Interviewer: The target is an SRPBCC family protein from Gammaproteobacteria, and the site spans parts of its helices, strands and loops.

Its sequence is: MPSKQPTTERSRRHFEREQRIRAAPAAVFPLLCPVREYDWIPEWECRLVYTKSGIAESGCIFQTDREADDGIDTWVISRHEPNRAIAFVRVNKLRVMLYEIELEPLGEDASRLTWRQTVTALDERGDRHVDALREEDFAQTVAKLEALLNDYLG

The starting design, an 87-residue minibinder, is: DALLRFFRQPDPEGRAALPILERFLAARGDPDGERGFLESVSDEQVERLLAYMRRVLADRGLRPDPDSRAAKRALREAARLYRRARR

Folding the sequences together gives this model.
């Protein structure tokens, strides 16, 4: 009788940070888009794979290739709720990332954005990658994006 | 001209967008010129130009080079100019 071997649970990290953006959700939300990010992220590059509308939409697929990401990432927009929320599934050979952004109005001319990132390794090499992720690196990234958004919108 | 060559595409959208892009490029960096540009085009024309520039950049994919960097800078300048004028 074959014995069951315990499966090793893969490394998993969760990060969350808030931003304050000096524009209402309707002005901010359209910028959270692989096509529009060319407007406000200087180093942004992507390859559109599929979009019916030509911009972000549920089921939109695009790719990025940044040195820090250890190869090409494929992104699928898994949630697209205008002015309220957008979510991405971002995948490479090492890990799967769920990346969620929620927007809440702060009065008439500002928004609170909550950026959530959950990263799960796909194998032992992914475990090392995910274990090396640090909360302060995520915080710095979100702060940089906050500054870029506010500069663009401001 | 290097930027006009970068954004030139063999399609009707490109033929419509390039004259507007050329006028923007001639005006960029000069506040009086930029104001004149914005007065000479409709909001719809600028929106279509920006959408076109974004499409061309996204269609070229993951290939960074000096021409791509200049093209991204031109897009950001045009987008910011238009957005500030609409305030």
């Amino acid at each position: 009788m074959p014995s069951k071997q315990p499966t090793t649970e893969r490394s998993r990290r969760h990060f969350e940070r808030e931003q304050r953006i000096r524009a209402a959700p309707a002005a901010v939300f359209p910028l959270l888009c692989p096509v529009r990010e060319y407007d406000w992220i200087p180093e942004w590059e992507c390859r559109l794979v599929y979009t019916k509308s030509g911009i972000a939409e549920s089921g939109c697929i695009f790719q990025t290739d940044r040195e820090a990401d250890d190869g090409i990432d494929t992104w699928v927009i898994s949630r697209h709720e205008p002015n309220r929320a957008i979510a991405f599934v971002r995948v490479n050979k090492l890990r799967v990332m769920l990346y969620e952004i929620e927007l809440e109005p702060l009065g008439e001319d500002a928004s609170r954005l909550t950026w959530r990132q959950t990263v799960t390794a796909l194998d032992e090499r992914g475990d090392r990658h995910v274990d090396a992720l640090r909360e302060e690196d995520f915080a710095q990234t979100v702060a940089k994006l906050e500054a870029l958004l506010n500069d663009y919108l401001g | 001209d290097a930027l006009l060559r970068f954004f030139r595409q063999p399609d009707p959208e490109g033929r419509a967008a390039l004259p507007i892009l050329e006028r923007f490029l001639a005006a960029r960096g000069d506040p009086d010129g930029e104001r004149g540009f914005l007065e000479s085009v409709s909001d719809e024309q600028v929106e279509r130009l920006l959408a076109y520039m974004r499409r061309v950049l996204a269609d070229r994919g993951l290939r960074p080079d000096p021409d791509s960097r200049a093209a991204k800078r031109a897009l950001r300048e045009a987008a910011r100019l238009y957005r500030r004028a609409r305030r």

How do they meet?

Designer: Every structure and change in binding here is computed, not measured. On the binder's fourth helix, Arg54, Leu57 and Ala58 meet target Asp39, Tyr38 and Leu48, respectively. Binder Leu62 reaches over from a loop, and the fifth helix runs from target Glu45 to Leu153.

Interviewer: The start is our first baseline. Does swapping arginine 54 to asparagine make the binder less effective?

Designer: Yes, it is predicted to be far less effective. Arg54 lies against target Val35 and Arg36 and, despite the latter's like charge, forms a salt bridge with Asp39. Asparagine is shorter and neutral, so it cannot keep that bridge, and the variant has no reliable placement. The baseline stays.

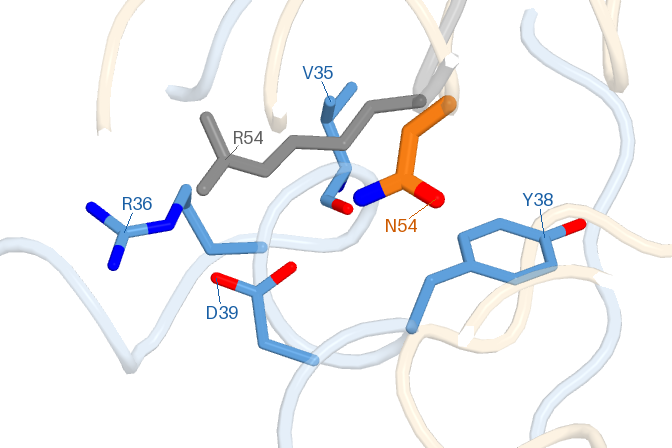
Arginine 54 (gray) to asparagine (orange), overlaid on the earlier pose, with target Val35, Arg36, Tyr38 and Asp39 in blue. Throughout, dashed lines are the polar contacts of just the one model drawn; the discussion ignores those that don't recur across predictions.

Interviewer: What is expected from leucine 62 to methionine with arginine 83 to histidine?

Designer: Likely improved binding, and this becomes the baseline. In the binder's loop, Met62 keeps target Cys46 and Gln63 through Asp65, trading Arg47 for Glu45. His83 still rests on target Tyr152 and Leu153, here without arginine's hydrogen bond to the Leu153 backbone. Binder Ala79 now touches target Asp39, and binder Arg84 hydrogen-bonds to the backbone of target Asp151. Flexible methionine may follow the surface better, but either swap could be responsible.

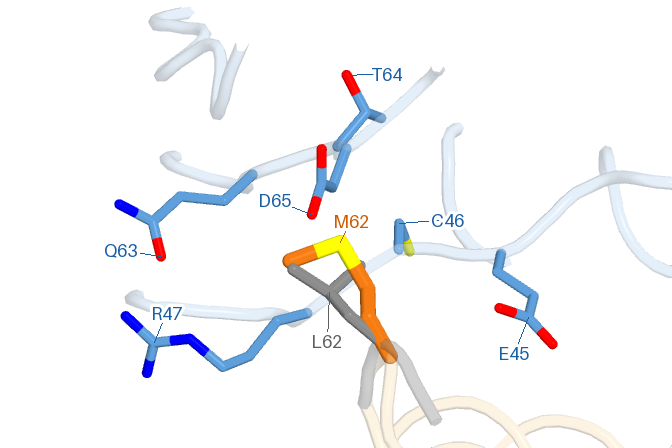
Leucine 62 to methionine, with target Glu45 through Arg47 and Gln63 through Asp65.

Interviewer: What is the net effect of arginine 54 to glutamine?

Designer: A large predicted loss, with no dependable binding mode. Glutamine reaches farther than asparagine but is still uncharged, which suggests that polarity cannot replace the salt bridge to target Asp39.

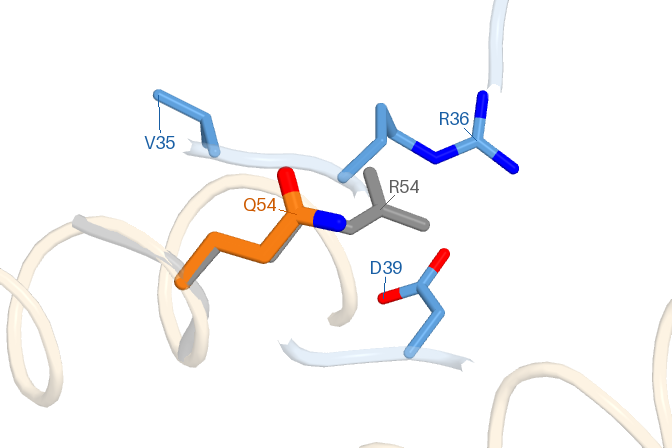
Arginine 54 to glutamine, overlaid on the earlier pose, with target Val35, Arg36 and Asp39.

Interviewer: Does arginine 54 to lysine, with arginine 80 to glycine, weaken binding?

Designer: Yes, greatly in the prediction, and the binder's position becomes uncertain. Lysine keeps the charge facing target Asp39 but lacks arginine's broad hydrogen-bonding tip. Glycine gives up a salt bridge to target Asp151 and may loosen the fifth helix. This round cannot separate those costs.

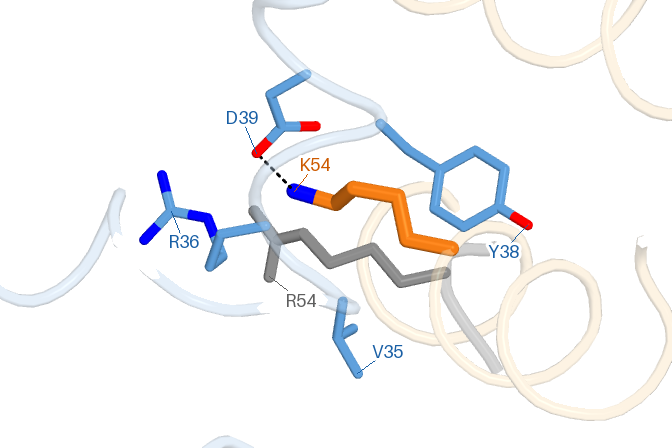
Arginine 54 to lysine, with target Val35, Arg36, Tyr38 and Asp39.

Interviewer: How should arginine 54 to leucine, alanine 58 to isoleucine and arginine 87 to phenylalanine compare with the baseline?

Designer: Likely much impaired, with no convincing complex. Hydrophobic side chains can replace neither Arg54's bridge to target Asp39 nor the terminal Arg87's hydrogen bond to the backbone of target Gly154. Isoleucine also adds bulk beside target Leu48, though its own effect is unknown.

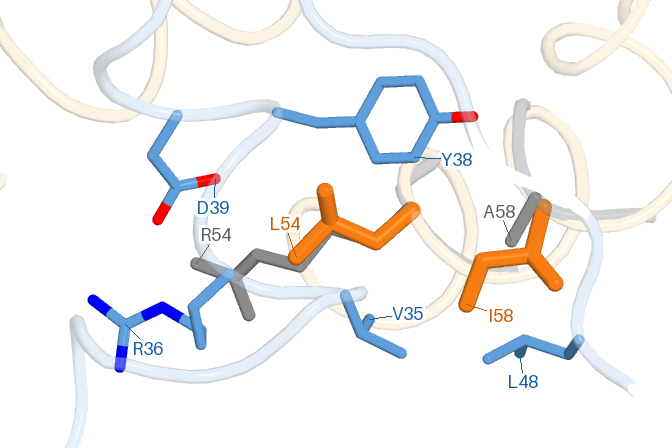
Arginine 54 to leucine and alanine 58 to isoleucine, overlaid on the earlier pose, with target Val35, Tyr38, Asp39 and Leu48.

Interviewer: What does alanine 79 to phenylalanine do on balance?

Designer: It brings a large computed loss and leaves the docking unresolved. Ala79, on the fifth helix, sits directly against target Asp39. A bulky ring probably lacks room there, and would make a poor neighbour for a carboxylate.

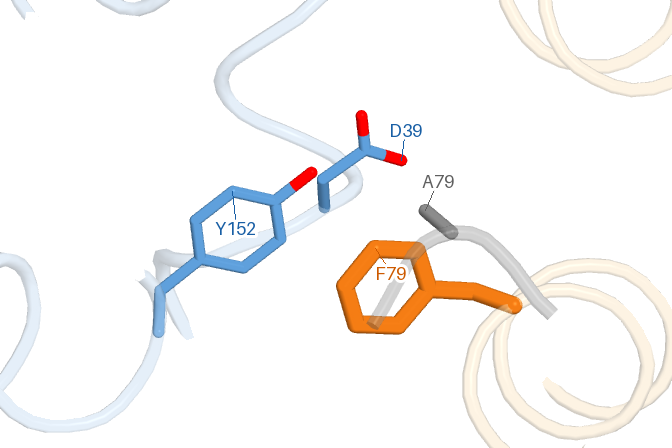
Alanine 79 to phenylalanine, with target Asp39 and Tyr152.

Interviewer: Does serine 68 to arginine make the binder less effective?

Designer: No, it is predicted to be more effective, and becomes the baseline. Ser68, early in the fifth helix, has no lasting contact with the target. Arginine reaches target Glu45, lying against it in a salt bridge, and hydrogen-bonds to target Tyr38. Nearby, binder Met62 exchanges its packing on Glu45 for a backbone hydrogen bond and regains target Arg47. The gain belongs to this single swap, plausibly because it brings a positive charge to an acidic loop.

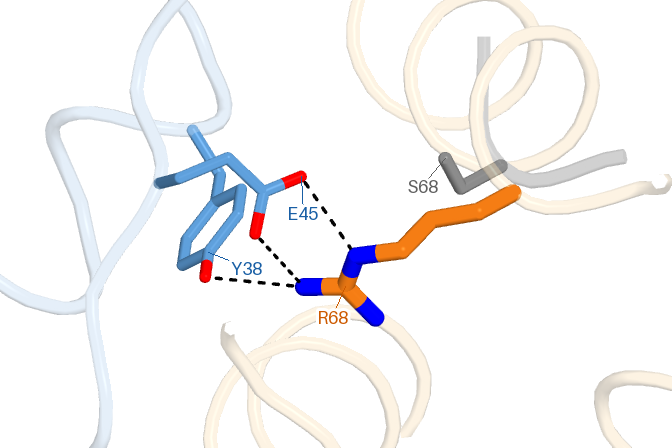
Serine 68 to arginine, with target Tyr38 and Glu45.

Interviewer: What is expected from the binder's arginine 48 to glycine with arginine 80 to lysine?

Designer: Likely comparable binding, so the baseline stands. Binder position 48 makes no consistent target contact either way. Lys80 preserves the salt bridge to target Asp151, suggesting that either positive side chain serves. Binder Arg87 loses its hydrogen bond to target Gly154 without evident cost.

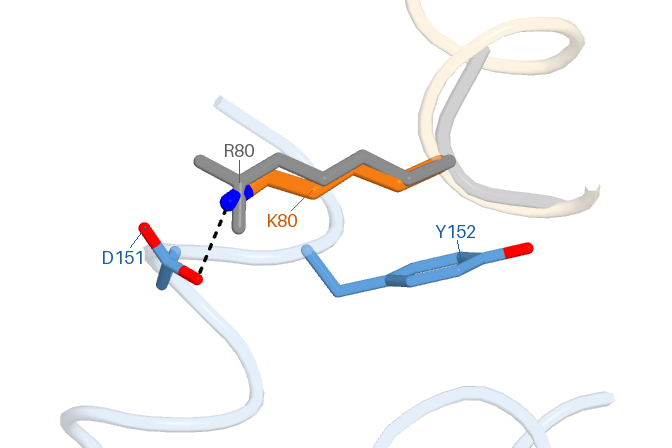
Arginine 80 to lysine, with target Asp151 and Tyr152.

Interviewer: What is the net effect of glutamine 9 to glutamate, alanine 58 to valine and methionine 62 to leucine?

Designer: Essentially none is predicted, and the swaps are not kept. Binder position 9 stays out of the interface. Val58 adds target Val35 and Tyr38 to alanine's contact with Leu48. Leu62 loses target Asp65, and touches Glu45 without the backbone hydrogen bond. Gains and losses may cancel, or each may be small.

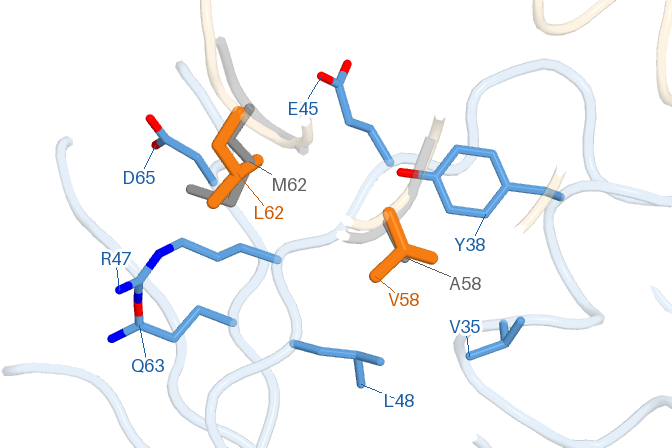
Methionine 62 to leucine and alanine 58 to valine, with target Val35, Tyr38, Glu45, Leu48 and Asp65.

Interviewer: Does alanine 58 to leucine, with arginine 84 to serine, weaken binding?

Designer: No, modelled binding is about equal, and the baseline holds. Leu58 covers the same hydrophobic patch as valine: target Val35, Tyr38 and Leu48. Ser84 gives up a salt bridge to target Asp151, and binder Met62 slips off target Arg47 and Gln63, which might offset the extra packing.

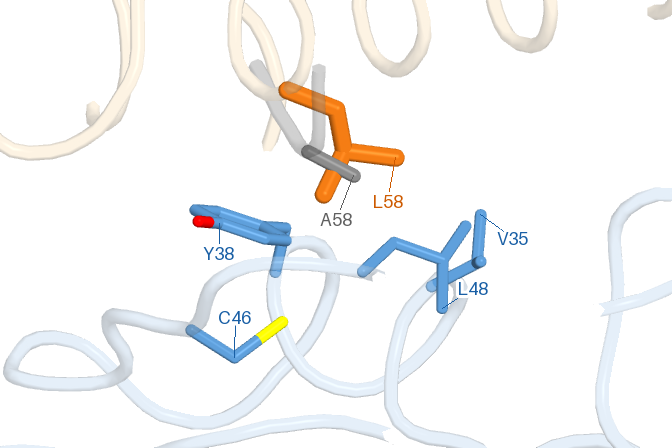
Alanine 58 to leucine, with target Val35, Tyr38, Cys46 and Leu48.

Interviewer: How should leucine 57 to methionine with arginine 80 to leucine fare?

Designer: Likely far worse than the baseline. Met57 still leans on target Tyr38 and adds a hydrogen bond to it through the binder's backbone. Leu80 touches target Tyr152 but cannot pair with Asp151. That missing salt bridge is a plausible cause, although methionine may contribute.

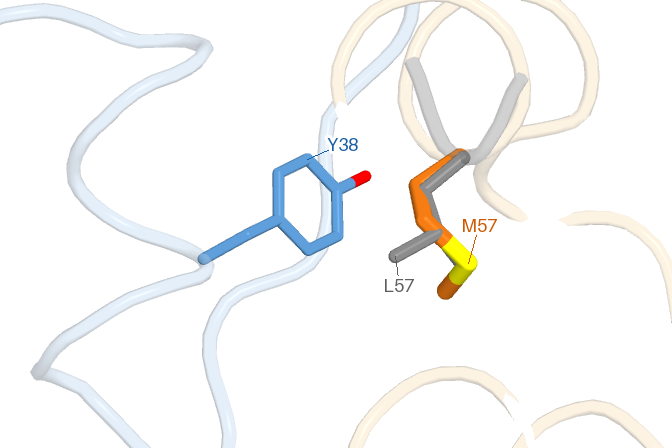
Leucine 57 to methionine, with target Tyr38.

Interviewer: What is the net result of leucine 57 to glutamine, arginine 80 to lysine and arginine 87 to serine?

Designer: A large predicted loss. Lys80 keeps its bridge to target Asp151 and is tolerated in an earlier round, so suspicion falls on the others. Gln57 puts a polar amide against target Tyr38 in place of a hydrophobic group, and binder Arg68 loses its hydrogen bond to that tyrosine. Ser87 lets go of target Gly154.

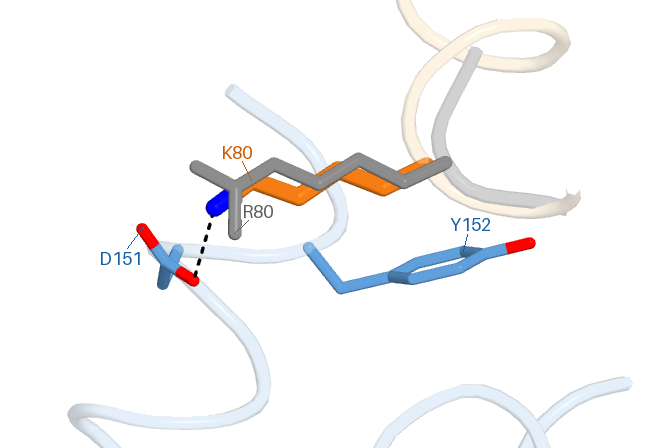
Arginine 80 to lysine, with target Asp151 and Tyr152.

Interviewer: Does lysine 72 to valine, with alanine 79 to valine, make the binder less effective?

Designer: Yes, far less by prediction, and no trustworthy arrangement emerges. Lys72 lies along target Tyr38, hydrogen-bonds to the Trp44 backbone and pairs with Glu45. Valine has neither the reach nor the charge for that. At position 79 it may crowd target Asp39, as suspected for phenylalanine. Either swap could explain the result.

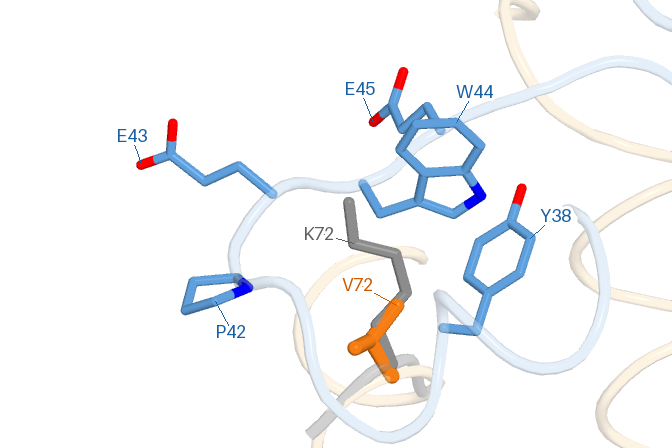
Lysine 72 to valine, with target Tyr38 and Pro42 through Glu45.

Interviewer: What is expected from alanine 58 to valine, arginine 80 to lysine and histidine 83 to valine?

Designer: Likely improved binding, and all three enter the baseline. Val58 again spans target Val35, Tyr38 and Leu48. Lys80 holds target Asp151 and adds Tyr152, while Val83 keeps Tyr152 but releases Leu153. Binder Lys72 and Arg87 gain hydrogen bonds to the target backbone at Pro42 and Arg22, respectively. Better packing may be the reason, but no swap earns the credit alone, and Val58 and Lys80 each also appear in a round with no gain.

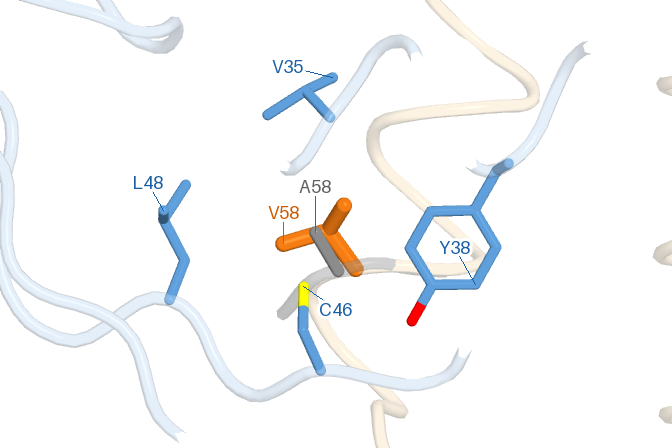
Alanine 58 to valine, with target Val35, Tyr38, Cys46 and Leu48.

Interviewer: What is the net effect of arginine 54 to aspartate, lysine 72 to methionine and lysine 80 to asparagine?

Designer: A large computed loss, with no credible bound position. These swaps remove the positive partners of target Asp39, Glu45 and Asp151 together. Asp54 may also repel Asp39, and any attraction to target Arg36 apparently cannot compensate.

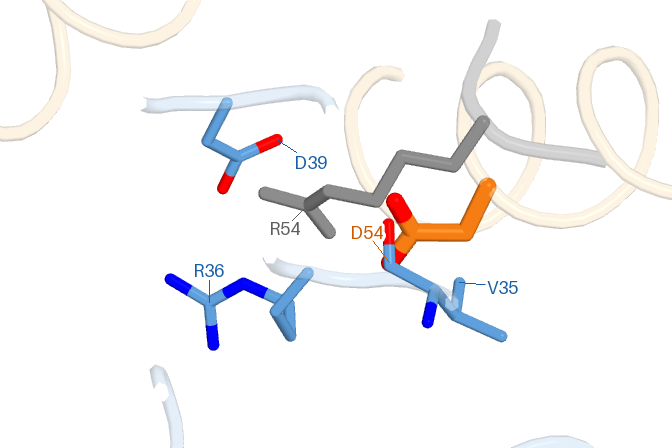
Arginine 54 to aspartate, overlaid on the earlier pose, with target Val35, Arg36 and Asp39.

Interviewer: Does arginine 54 to glycine weaken binding?

Designer: Yes, it is expected to be far weaker, and the binder cannot be placed reliably. Glycine has no side chain to cover target Val35 or pair with Asp39, and it may destabilize the fourth helix. The baseline stays.

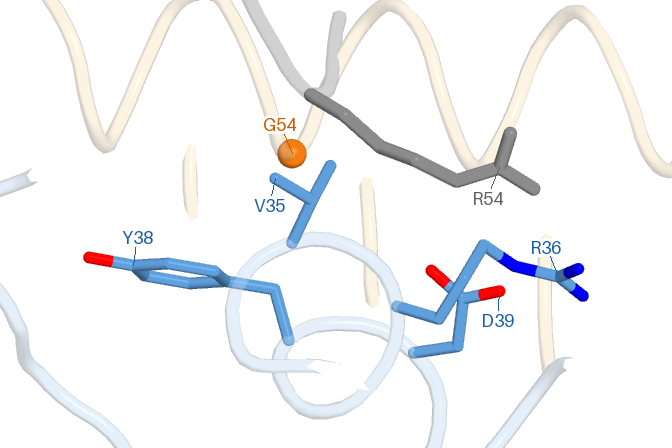
Arginine 54 to glycine, with target Val35, Arg36, Tyr38 and Asp39.

Interviewer: Which design comes out best overall?

Designer: The one carrying Val58, Met62, Arg68, Lys80 and Val83, which is predicted to bind far better than the start, with a confidently modelled interface.

Its sequence is: DALLRFFRQPDPEGRAALPILERFLAARGDPDGERGFLESVSDEQVERLLAYMRRVLVDRGMRPDPDRRAAKRALREAAKLYVRARR

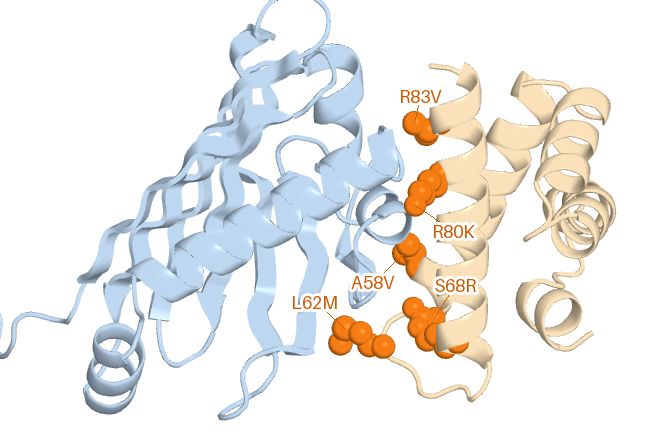
The final complex, with the target pale blue, the binder pale orange and side chains that differ from the start as orange spheres.

Interviewer: What does this target want from a binder?

Designer: The predictions favor long, positive side chains facing its acidic residues: binder Arg54 at target Asp39, binder Arg68 and Lys72 at target Glu45, and lysine or arginine at binder position 80 for target Asp151, supported by binder Arg84.

They also favor hydrophobic packing between those charges. Binder Leu57, Val58 and Leu75 gather around target Tyr38, binder Met62 lies across target Cys46 and Thr64, and binder Val83 meets target Tyr152. Support for these choices comes from contacts and combined swaps, so it is less direct.

They argue against replacing binder Arg54, since every variant without it fares far worse, and against enlarging binder Ala79 beside target Asp39. Removing the charge at binder position 72 or 80 also looks best avoided, though those swaps always come with others.